# Fitting a minibinder to a bacterial DUF5615 protein

How does a small protein grip a surface that mixes exposed backbone, oily side chains and both kinds of charge? This site on a bacterial DUF5615 domain-containing protein offers a strand edge beside a helix, with valine and isoleucine set among arginines and glutamates. A binder has to compensate for the water it displaces from the polar groups.

Target sequence: MPTRFKLDENLPRNAQVLLQQAGHDVHTVLDEELGGNPDPRVFGASQEEERVLVTLDLDFADIRVYPPAGHHGIWVLRPHTQNIENTLALLRSALRVLEDEPPKGRLWIIELERVRIHE

Starting binder, 71 residues: SGEDRRLRREFEELLRELSAKGYIVAFIDKGDHVDIKPFDLSAEPPSEAALRKAKTLKPIADRLLRVAGNA

This is the structural model for those sequences.
């Protein structure tokens, strides 16, 4: 089954293309004119749309603020250097893990060498 | 502690070795234990050797999580 994603404003267009080419349903914060909005509104939109939020913002990794059981999935990408190539590499790693692990109700912290998943 | 630092270095070294061979390791924190699952980023399934190496991470990851949980 395809996964439904919402990409935060800081992700490059190449990230949207990569996920779409993998067969997934992708919306972006920019396409919905949500850019520049505070974190709770971006998170709220992802939940209303039942989408996995994909972000570079570590604020979304705070499980006290965003308890995993209460959302449809959050992917926080942590590249060593924030550029398009590194961001896409992390997404390809996450897509491989996605083949076996559901994202709903979980926080994924995606790094070059590992994916940490909190329930 | 000195044991914790040694375990952390060993853990990081193993992850770097697996990454250099084209694997990513998922650590799934279920509260009272951590599941560790290696994934080959190539189109092929993980080798048996890679699976054995990934399983050695579990006692290390469990120990690190207990230490972090007490901070």
């Amino acid at each position: 089954m395809p996964t439904r994603f919402k990409l935060d404003e800081n992700l490059p267009r190449n990230a949207q293309v990569l996920l779409q080419q993998a067969g997934h349903d992708v919306h972006t914060v920019l396409d919905e004119e949500l850019g520049g909005n505070p974190d709770p509104r971006v998170f709220g939109a992802s939940q209303e749309e039942e989408r996995v939020l994909v972000t570079l913002d570590l604020d979304f990794a705070d499980i006290r603020v965003y308890p995993p059981a209460g959302h449809h999935g959050i992917w926080v990408l942590r590249p060593h250097t924030q550029n398009i190539e590194n961001t896409l590499a992390l997404l390809r790693s996450a897509l491989r893990v996605l083949e076996d692990e559901p994202p709903k109700g979980r926080l994924w912290i995606i790094e070059l060498e590992r994916v940490r998943i909190h329930e | 502690s000195g044991e914790d630092r040694r375990l952390r270095r060993e853990f990081e070294e193993l992850l770097r070795e697996l990454s250099a061979k084209g694997y990513i390791v998922a650590f799934i924190d279920k509260g009272d234990h951590v599941d560790i699952k290696p994934f080959d980023l190539s189109a092929e399934p993980p080798s048996e050797a890679a699976l054995r190496k990934a399983k050695t991470l579990k006692p290390i990851a469990d120990r690190l999580l207990r230490v972090a949980g007490n901070a």

All structures and outcomes here are computed, and none is confirmed by experiment. Each mutant makes one change to the parent sequence, meaning the best binder so far, and is compared with it.

## E12A

Q: What happens when Glu12, in the binder's first helix, becomes alanine?

A: The prediction is essentially unchanged, so the parent sequence stays. Glu12 forms a salt bridge with target Arg114 but lies near the like-charged target Glu113. Alanine keeps neither contact, so the lost attraction and the relieved repulsion may cancel.

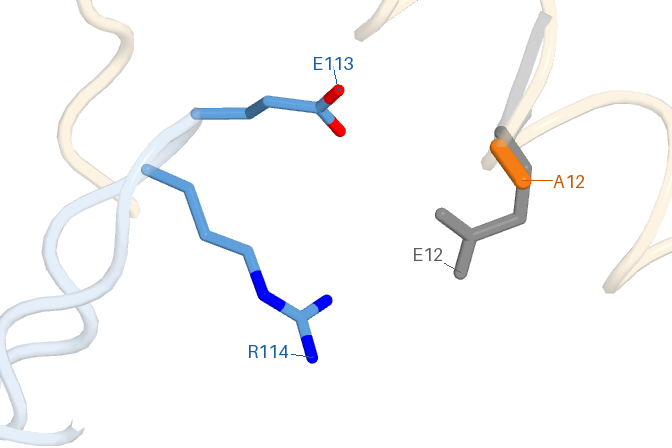
E12A is shown with the old side chain in gray, the new one in orange, and target Glu113 and Arg114 in blue. These views use one predicted model apiece and draw its polar contacts as dashes; only those that persist from model to model count as bonds in the text.

## L15E

Q: How does glutamate fare in place of Leu15, on the same helix?

A: The modelled interaction gets weaker, and leucine stays. Leu15 rests against target Arg114. Glutamate keeps that contact and adds a salt bridge, but binder Glu12 loses its own bridge and its proximity to target Glu113. The new ion pair may simply replace the old one, at the cost of a hydrophobic side chain.

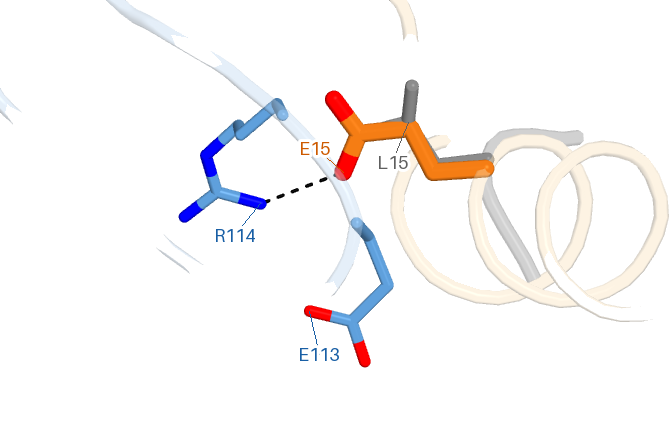
L15E appears beside target Glu113 and Arg114.

## K37H

Q: What if Lys37, in the binder's second strand, becomes histidine?

A: The calculation rates the two about equally, and lysine is retained. Its salt bridge with target Glu101 gives way to a glancing contact, suggesting that this ion pair contributes little.

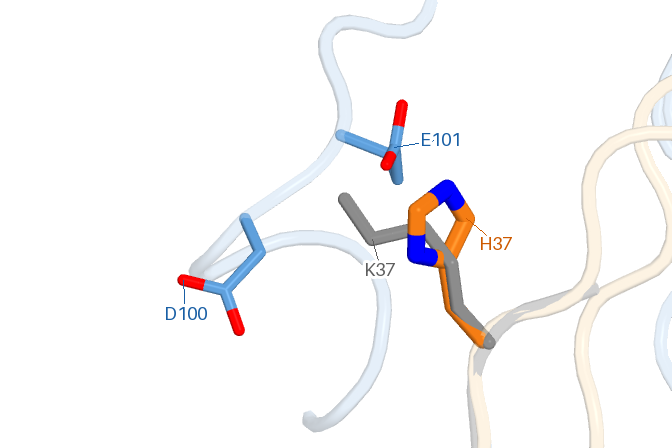
K37H is drawn with target Asp100 and Glu101.

## I24N

Q: What does asparagine do in place of Ile24, in the binder's first strand?

A: It is computed to be very unfavorable and is dropped. Ile24 nestles against target Ser93, Glu113, Arg114 and Val115, while the mutant cannot be placed reliably on the target. A polar amide probably pays heavily for leaving water to enter this niche.

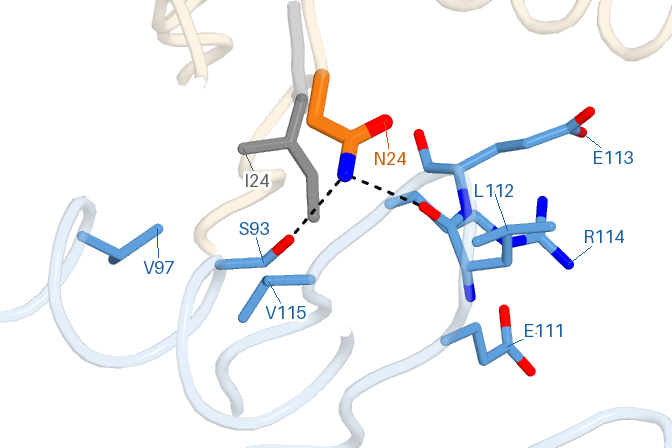
I24N is shown among target residues including Ser93, Glu113, Arg114 and Val115.

## A26Y

Q: What follows when Ala26, on that strand, grows to tyrosine?

A: The mutant comes out behind in the prediction, so alanine stays. Ala26 only grazes target Val97 and Val115. Tyrosine presses on both and on target Glu101, to which it also hydrogen bonds. However, binder Ile28, Phe39 and Leu41 lose contact with target Glu101, Asp100 and Arg96, respectively. The ring may shift the interface in a way that added packing at target His118 and Glu119 does not repay.

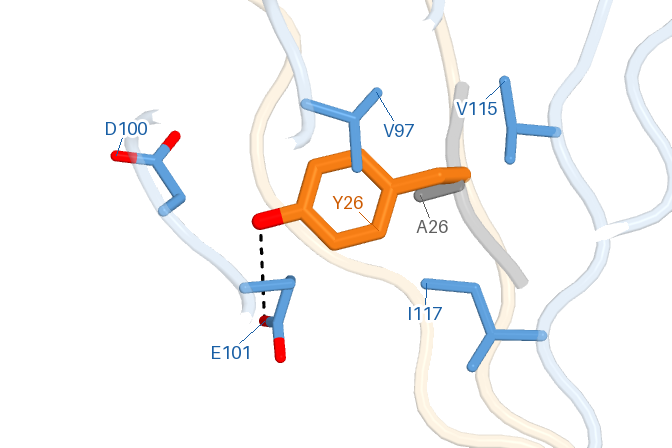
A26Y appears with target Val97, Asp100, Glu101, Val115 and Ile117.

## K30T

Q: How does threonine compare with Lys30, in a binder loop?

A: The modelled interaction holds steady, and the parent sequence stands. Both side chains merely brush target Glu119, so there seems to be little at stake.

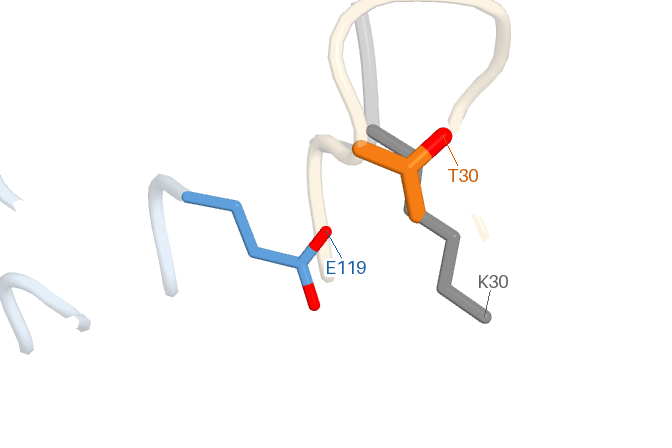
K30T is drawn next to target Glu119.

## L41W

Q: What happens when the binder's loop residue Leu41 becomes tryptophan?

A: The change is strongly disfavored by the calculation and is discarded. Leu41 lies against Ser93 and Arg96 of the target helix. With tryptophan, no dependable arrangement of the complex emerges, perhaps because the double ring is too bulky.

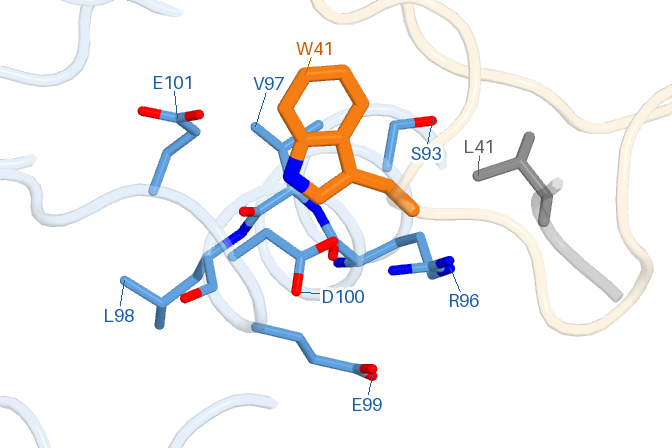
L41W is overlaid on the parent complex, near target residues including Ser93, Arg96 and Val97.

## I28D

Q: What is the effect of aspartate at Ile28, in the binder's first strand?

A: The modelled interaction gets much weaker, and isoleucine stays. Ile28 contacts target Glu101 and Ile117, whereas the mutant's placement is uncertain. Lost hydrophobic packing is a likely cause, possibly compounded by a negative charge near target Glu101.

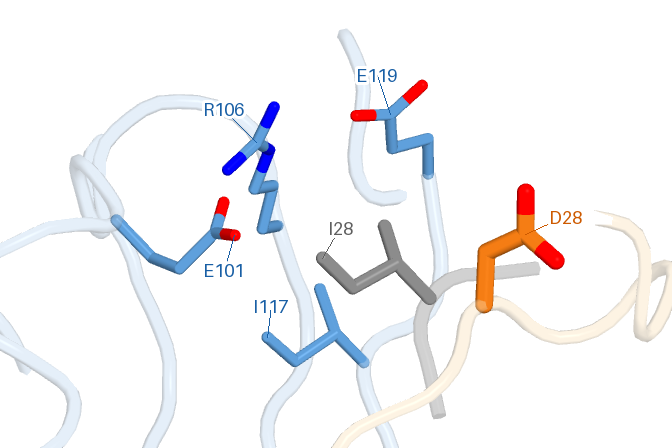
I28D is shown with target Glu101, Arg106, Ile117 and Glu119.

## I28S

Q: How does serine, small and uncharged, fare at the same position?

A: It too comes out far behind in the prediction and is set aside. Again the complex has no reliable geometry. Since a neutral replacement also fares badly, the shared problem is probably the loss of isoleucine's nonpolar bulk against target Ile117.

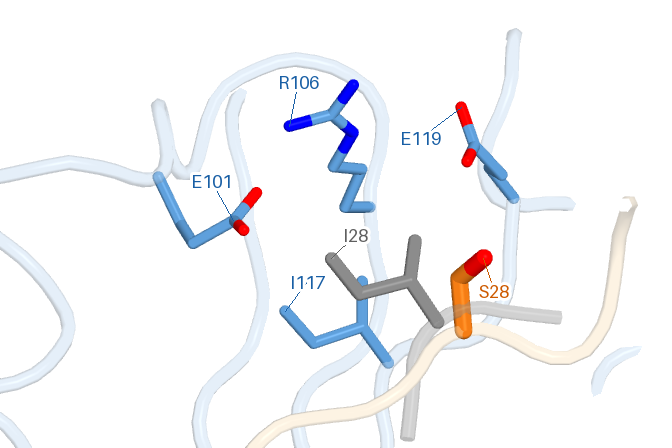
I28S is shown with target Glu101, Arg106, Ile117 and Glu119.

## E12D

Q: What if the binder's Glu12 is shortened to aspartate?

A: This is favored by the calculation, and E12D enters the parent sequence. Asp12 has no persistent target contact in this model, giving up both the bridge to target Arg114 and the closeness to target Glu113. Meanwhile, binder Ala71 gains a backbone hydrogen bond to target Arg114. Alanine sheds the same local contacts without benefit, so their loss alone does not explain the result.

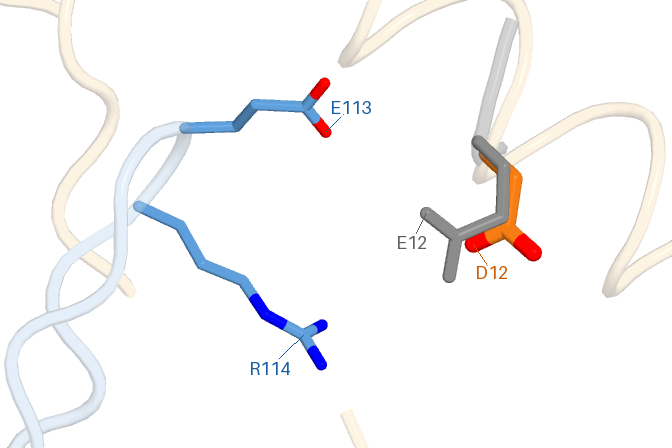
E12D appears beside target Glu113 and Arg114.

## F27W

Q: What does tryptophan do in place of Phe27, in the binder's first strand?

A: The prediction hardly moves, so phenylalanine remains. Side-chain packing shifts from target Arg114 to target Arg116, and binder Ala71 loses its hydrogen bond. The backbone bonds to target Val115 and Ile117 persist and may matter more than the choice of ring.

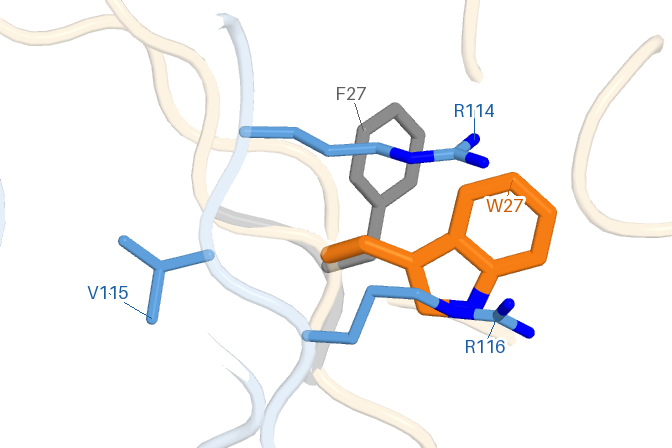
F27W is drawn with target Arg114, Val115 and Arg116.

## F39N

Q: How does asparagine compare with Phe39, in the binder's second strand?

A: It is computed to be unfavorable and is not kept. Phe39 covers target Arg96, Val97 and Asp100, of which asparagine reaches only the arginine. Binder Ala26 and Lys37 gain packing on target Val97 and Glu101, respectively, but apparently cannot replace the broad aromatic face.

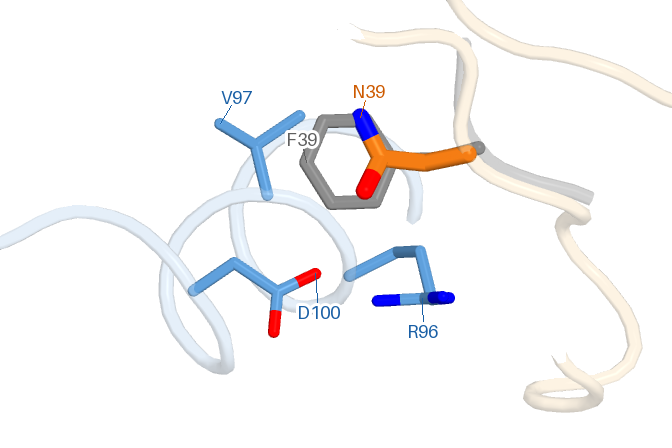
F39N appears with target Arg96, Val97 and Asp100.

## V25D

Q: What happens when Val25, in the binder's first strand, becomes aspartate?

A: The calculation heavily disfavors it, and valine stays. Val25 pairs backbone to backbone with target Val115, while the mutant has no trustworthy docked position. Aspartate suits strands much less than valine does, so it may unsettle that pairing.

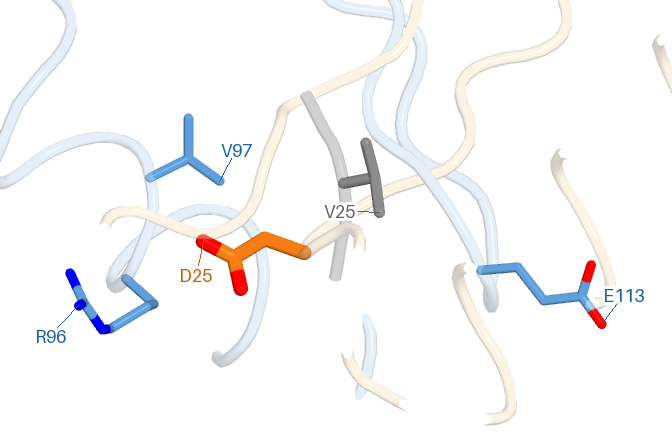
V25D is overlaid on the parent complex, with target Arg96, Val97 and Glu113.

## A71E

Q: What if the binder's C-terminal Ala71 becomes glutamate?

A: The modelled interaction gets weaker, and the change is dropped. The backbone hydrogen bond to target Arg114 disappears, and glutamate finds no lasting partner, even though the target strand carries arginines.

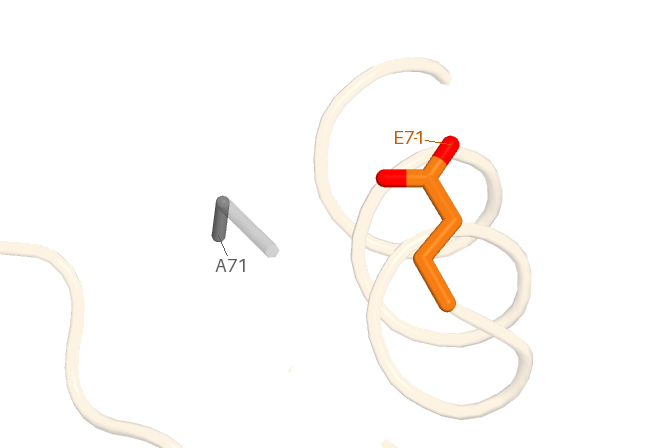
A71E is shown with the parent binder overlaid on the mutant's position and no target residue close enough to draw.

## A71V

Q: How does valine fare at that terminal position?

A: It comes out ahead in the prediction, and A71V joins the parent sequence. Val71 keeps the backbone bond to target Arg114. Binder Lys37 gains packing on target Glu101, and binder Glu44 gains a backbone hydrogen bond to target Arg96, while binder Leu41 loses its packing there. A branched nonpolar residue may steady the terminus, although the contact gains lie elsewhere.

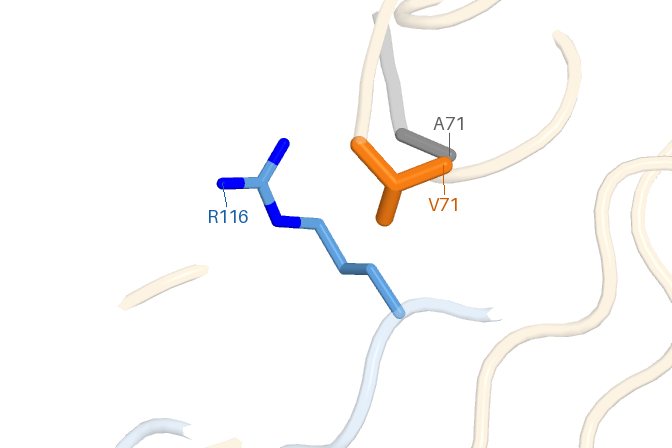
A71V is drawn beside target Arg116.

## R63F

Q: What is the effect of phenylalanine at Arg63, in the binder's second helix?

A: The computed result is about level, so arginine stays. Neither residue engages the target consistently. Binder Asp12 gains a salt bridge to target Arg114 and binder Leu41 returns to target Arg96, without a clear net benefit.

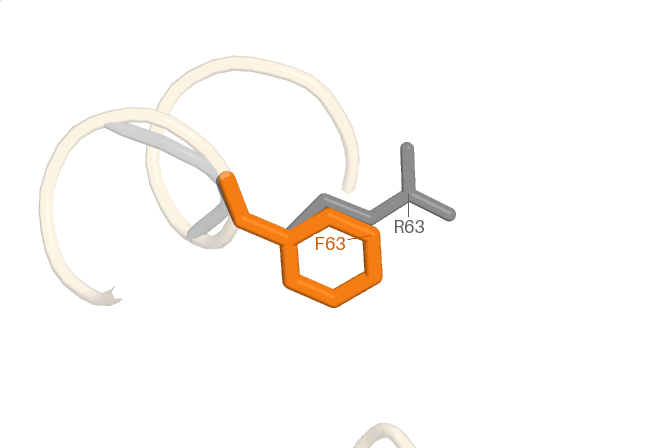
R63F is shown with no target residue near enough to draw.

## A43G

Q: What follows when Ala43, in a binder loop, becomes glycine?

A: The modelled interaction gets stronger, and A43G is carried forward. Either residue only skims target Arg96. Elsewhere, binder Leu41 regains packing on that arginine and binder Val71 settles against target Arg116, while binder Ile28 leaves target Glu101. Glycine's backbone freedom may let the loop seat its neighbors better.

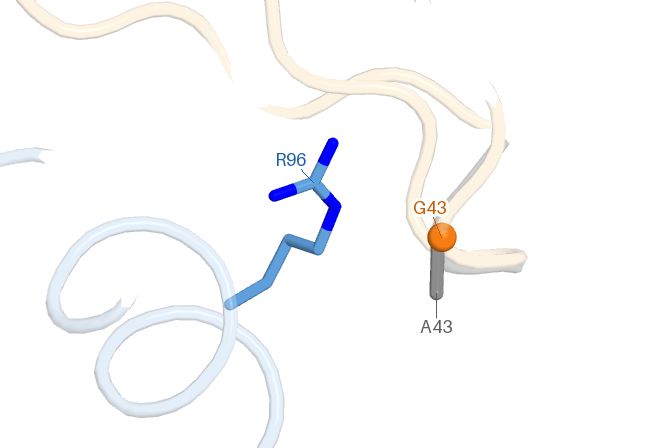
A43G appears next to target Arg96.

## L41K

Q: How does lysine compare with the binder's Leu41?

A: The calculation finds little difference, and leucine is retained. Packing on target Ser93 and Arg96 fades to light contact with those residues and target Leu112. Flexible lysine can probably bend toward water in a way that tryptophan cannot.

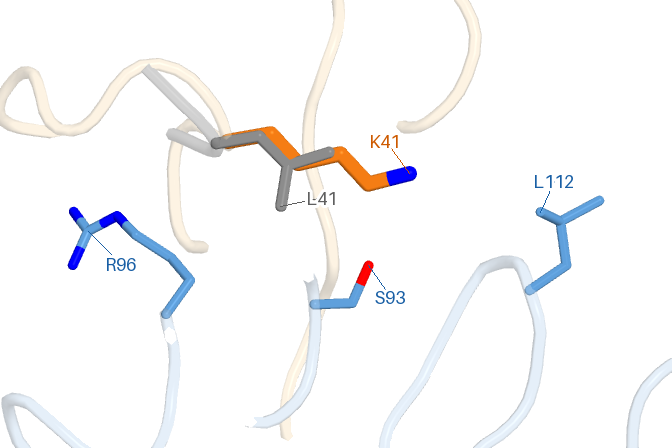
L41K is drawn with target Ser93, Arg96 and Leu112.

## F27L

Q: What happens when the binder's Phe27 becomes leucine?

A: The prediction is much the same, and the parent sequence stands. Leucine preserves the packing on target Arg114 and the backbone bonds to target Val115 and Ile117, though binder Leu15 loses contact with target Glu113. An aromatic ring appears unnecessary here.

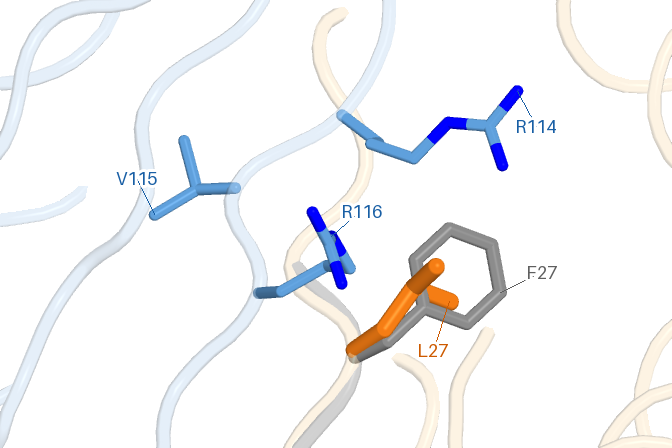
F27L appears with target Arg114, Val115 and Arg116.

## E12D+A43G+A71V

The best design overall carries E12D+A43G+A71V. It comes out far ahead of the start in the prediction, and its interface is modelled with confidence.

Final sequence: SGEDRRLRREFDELLRELSAKGYIVAFIDKGDHVDIKPFDLSGEPPSEAALRKAKTLKPIADRLLRVAGNV

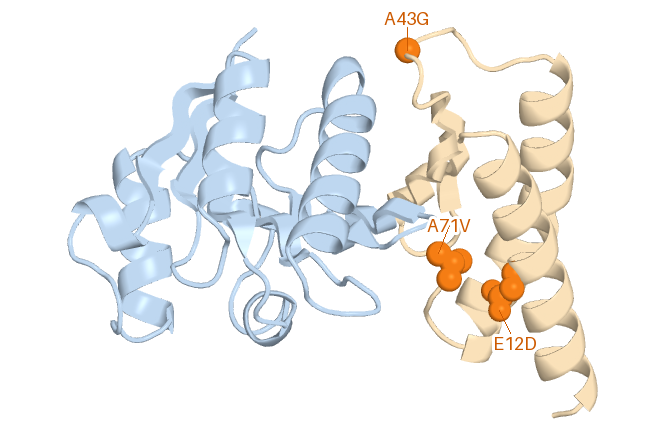
The whole final complex is shown with the target in pale blue, the binder in pale orange, and the side chains changed by E12D+A43G+A71V as orange spheres.

## What does this target want from a binder?

The predictions favor a binder strand that pairs with the target's strand edge, with binder Val25, Phe27 and Asp29 making backbone hydrogen bonds along target Glu113, Val115 and Ile117. Around this pairing they favor hydrophobic binder side chains: Ile24 between the target helix and strand, strand-forming Val25, Ile28 against target Ile117, and Phe39 across the target helix. Binder position 27 accepts leucine, phenylalanine or tryptophan.

At the binder's margins, the calculation prefers aspartate at 12, which bridges to target Arg114 in the final model, along with glycine at 43 and valine at 71. These benefits may be partly indirect. The positive charges at binder positions 30, 37 and 63 each appear dispensable in the mutants tried.

The predictions argue most strongly against small polar or acidic replacements at binder positions 24, 25 and 28, and against tryptophan at 41. They also disfavor tyrosine at 26, asparagine at 39, and glutamate at 15 or 71. Although this surface is rich in charge, its modelled interaction seems to depend more on strand pairing and well-sized nonpolar side chains than on added salt bridges.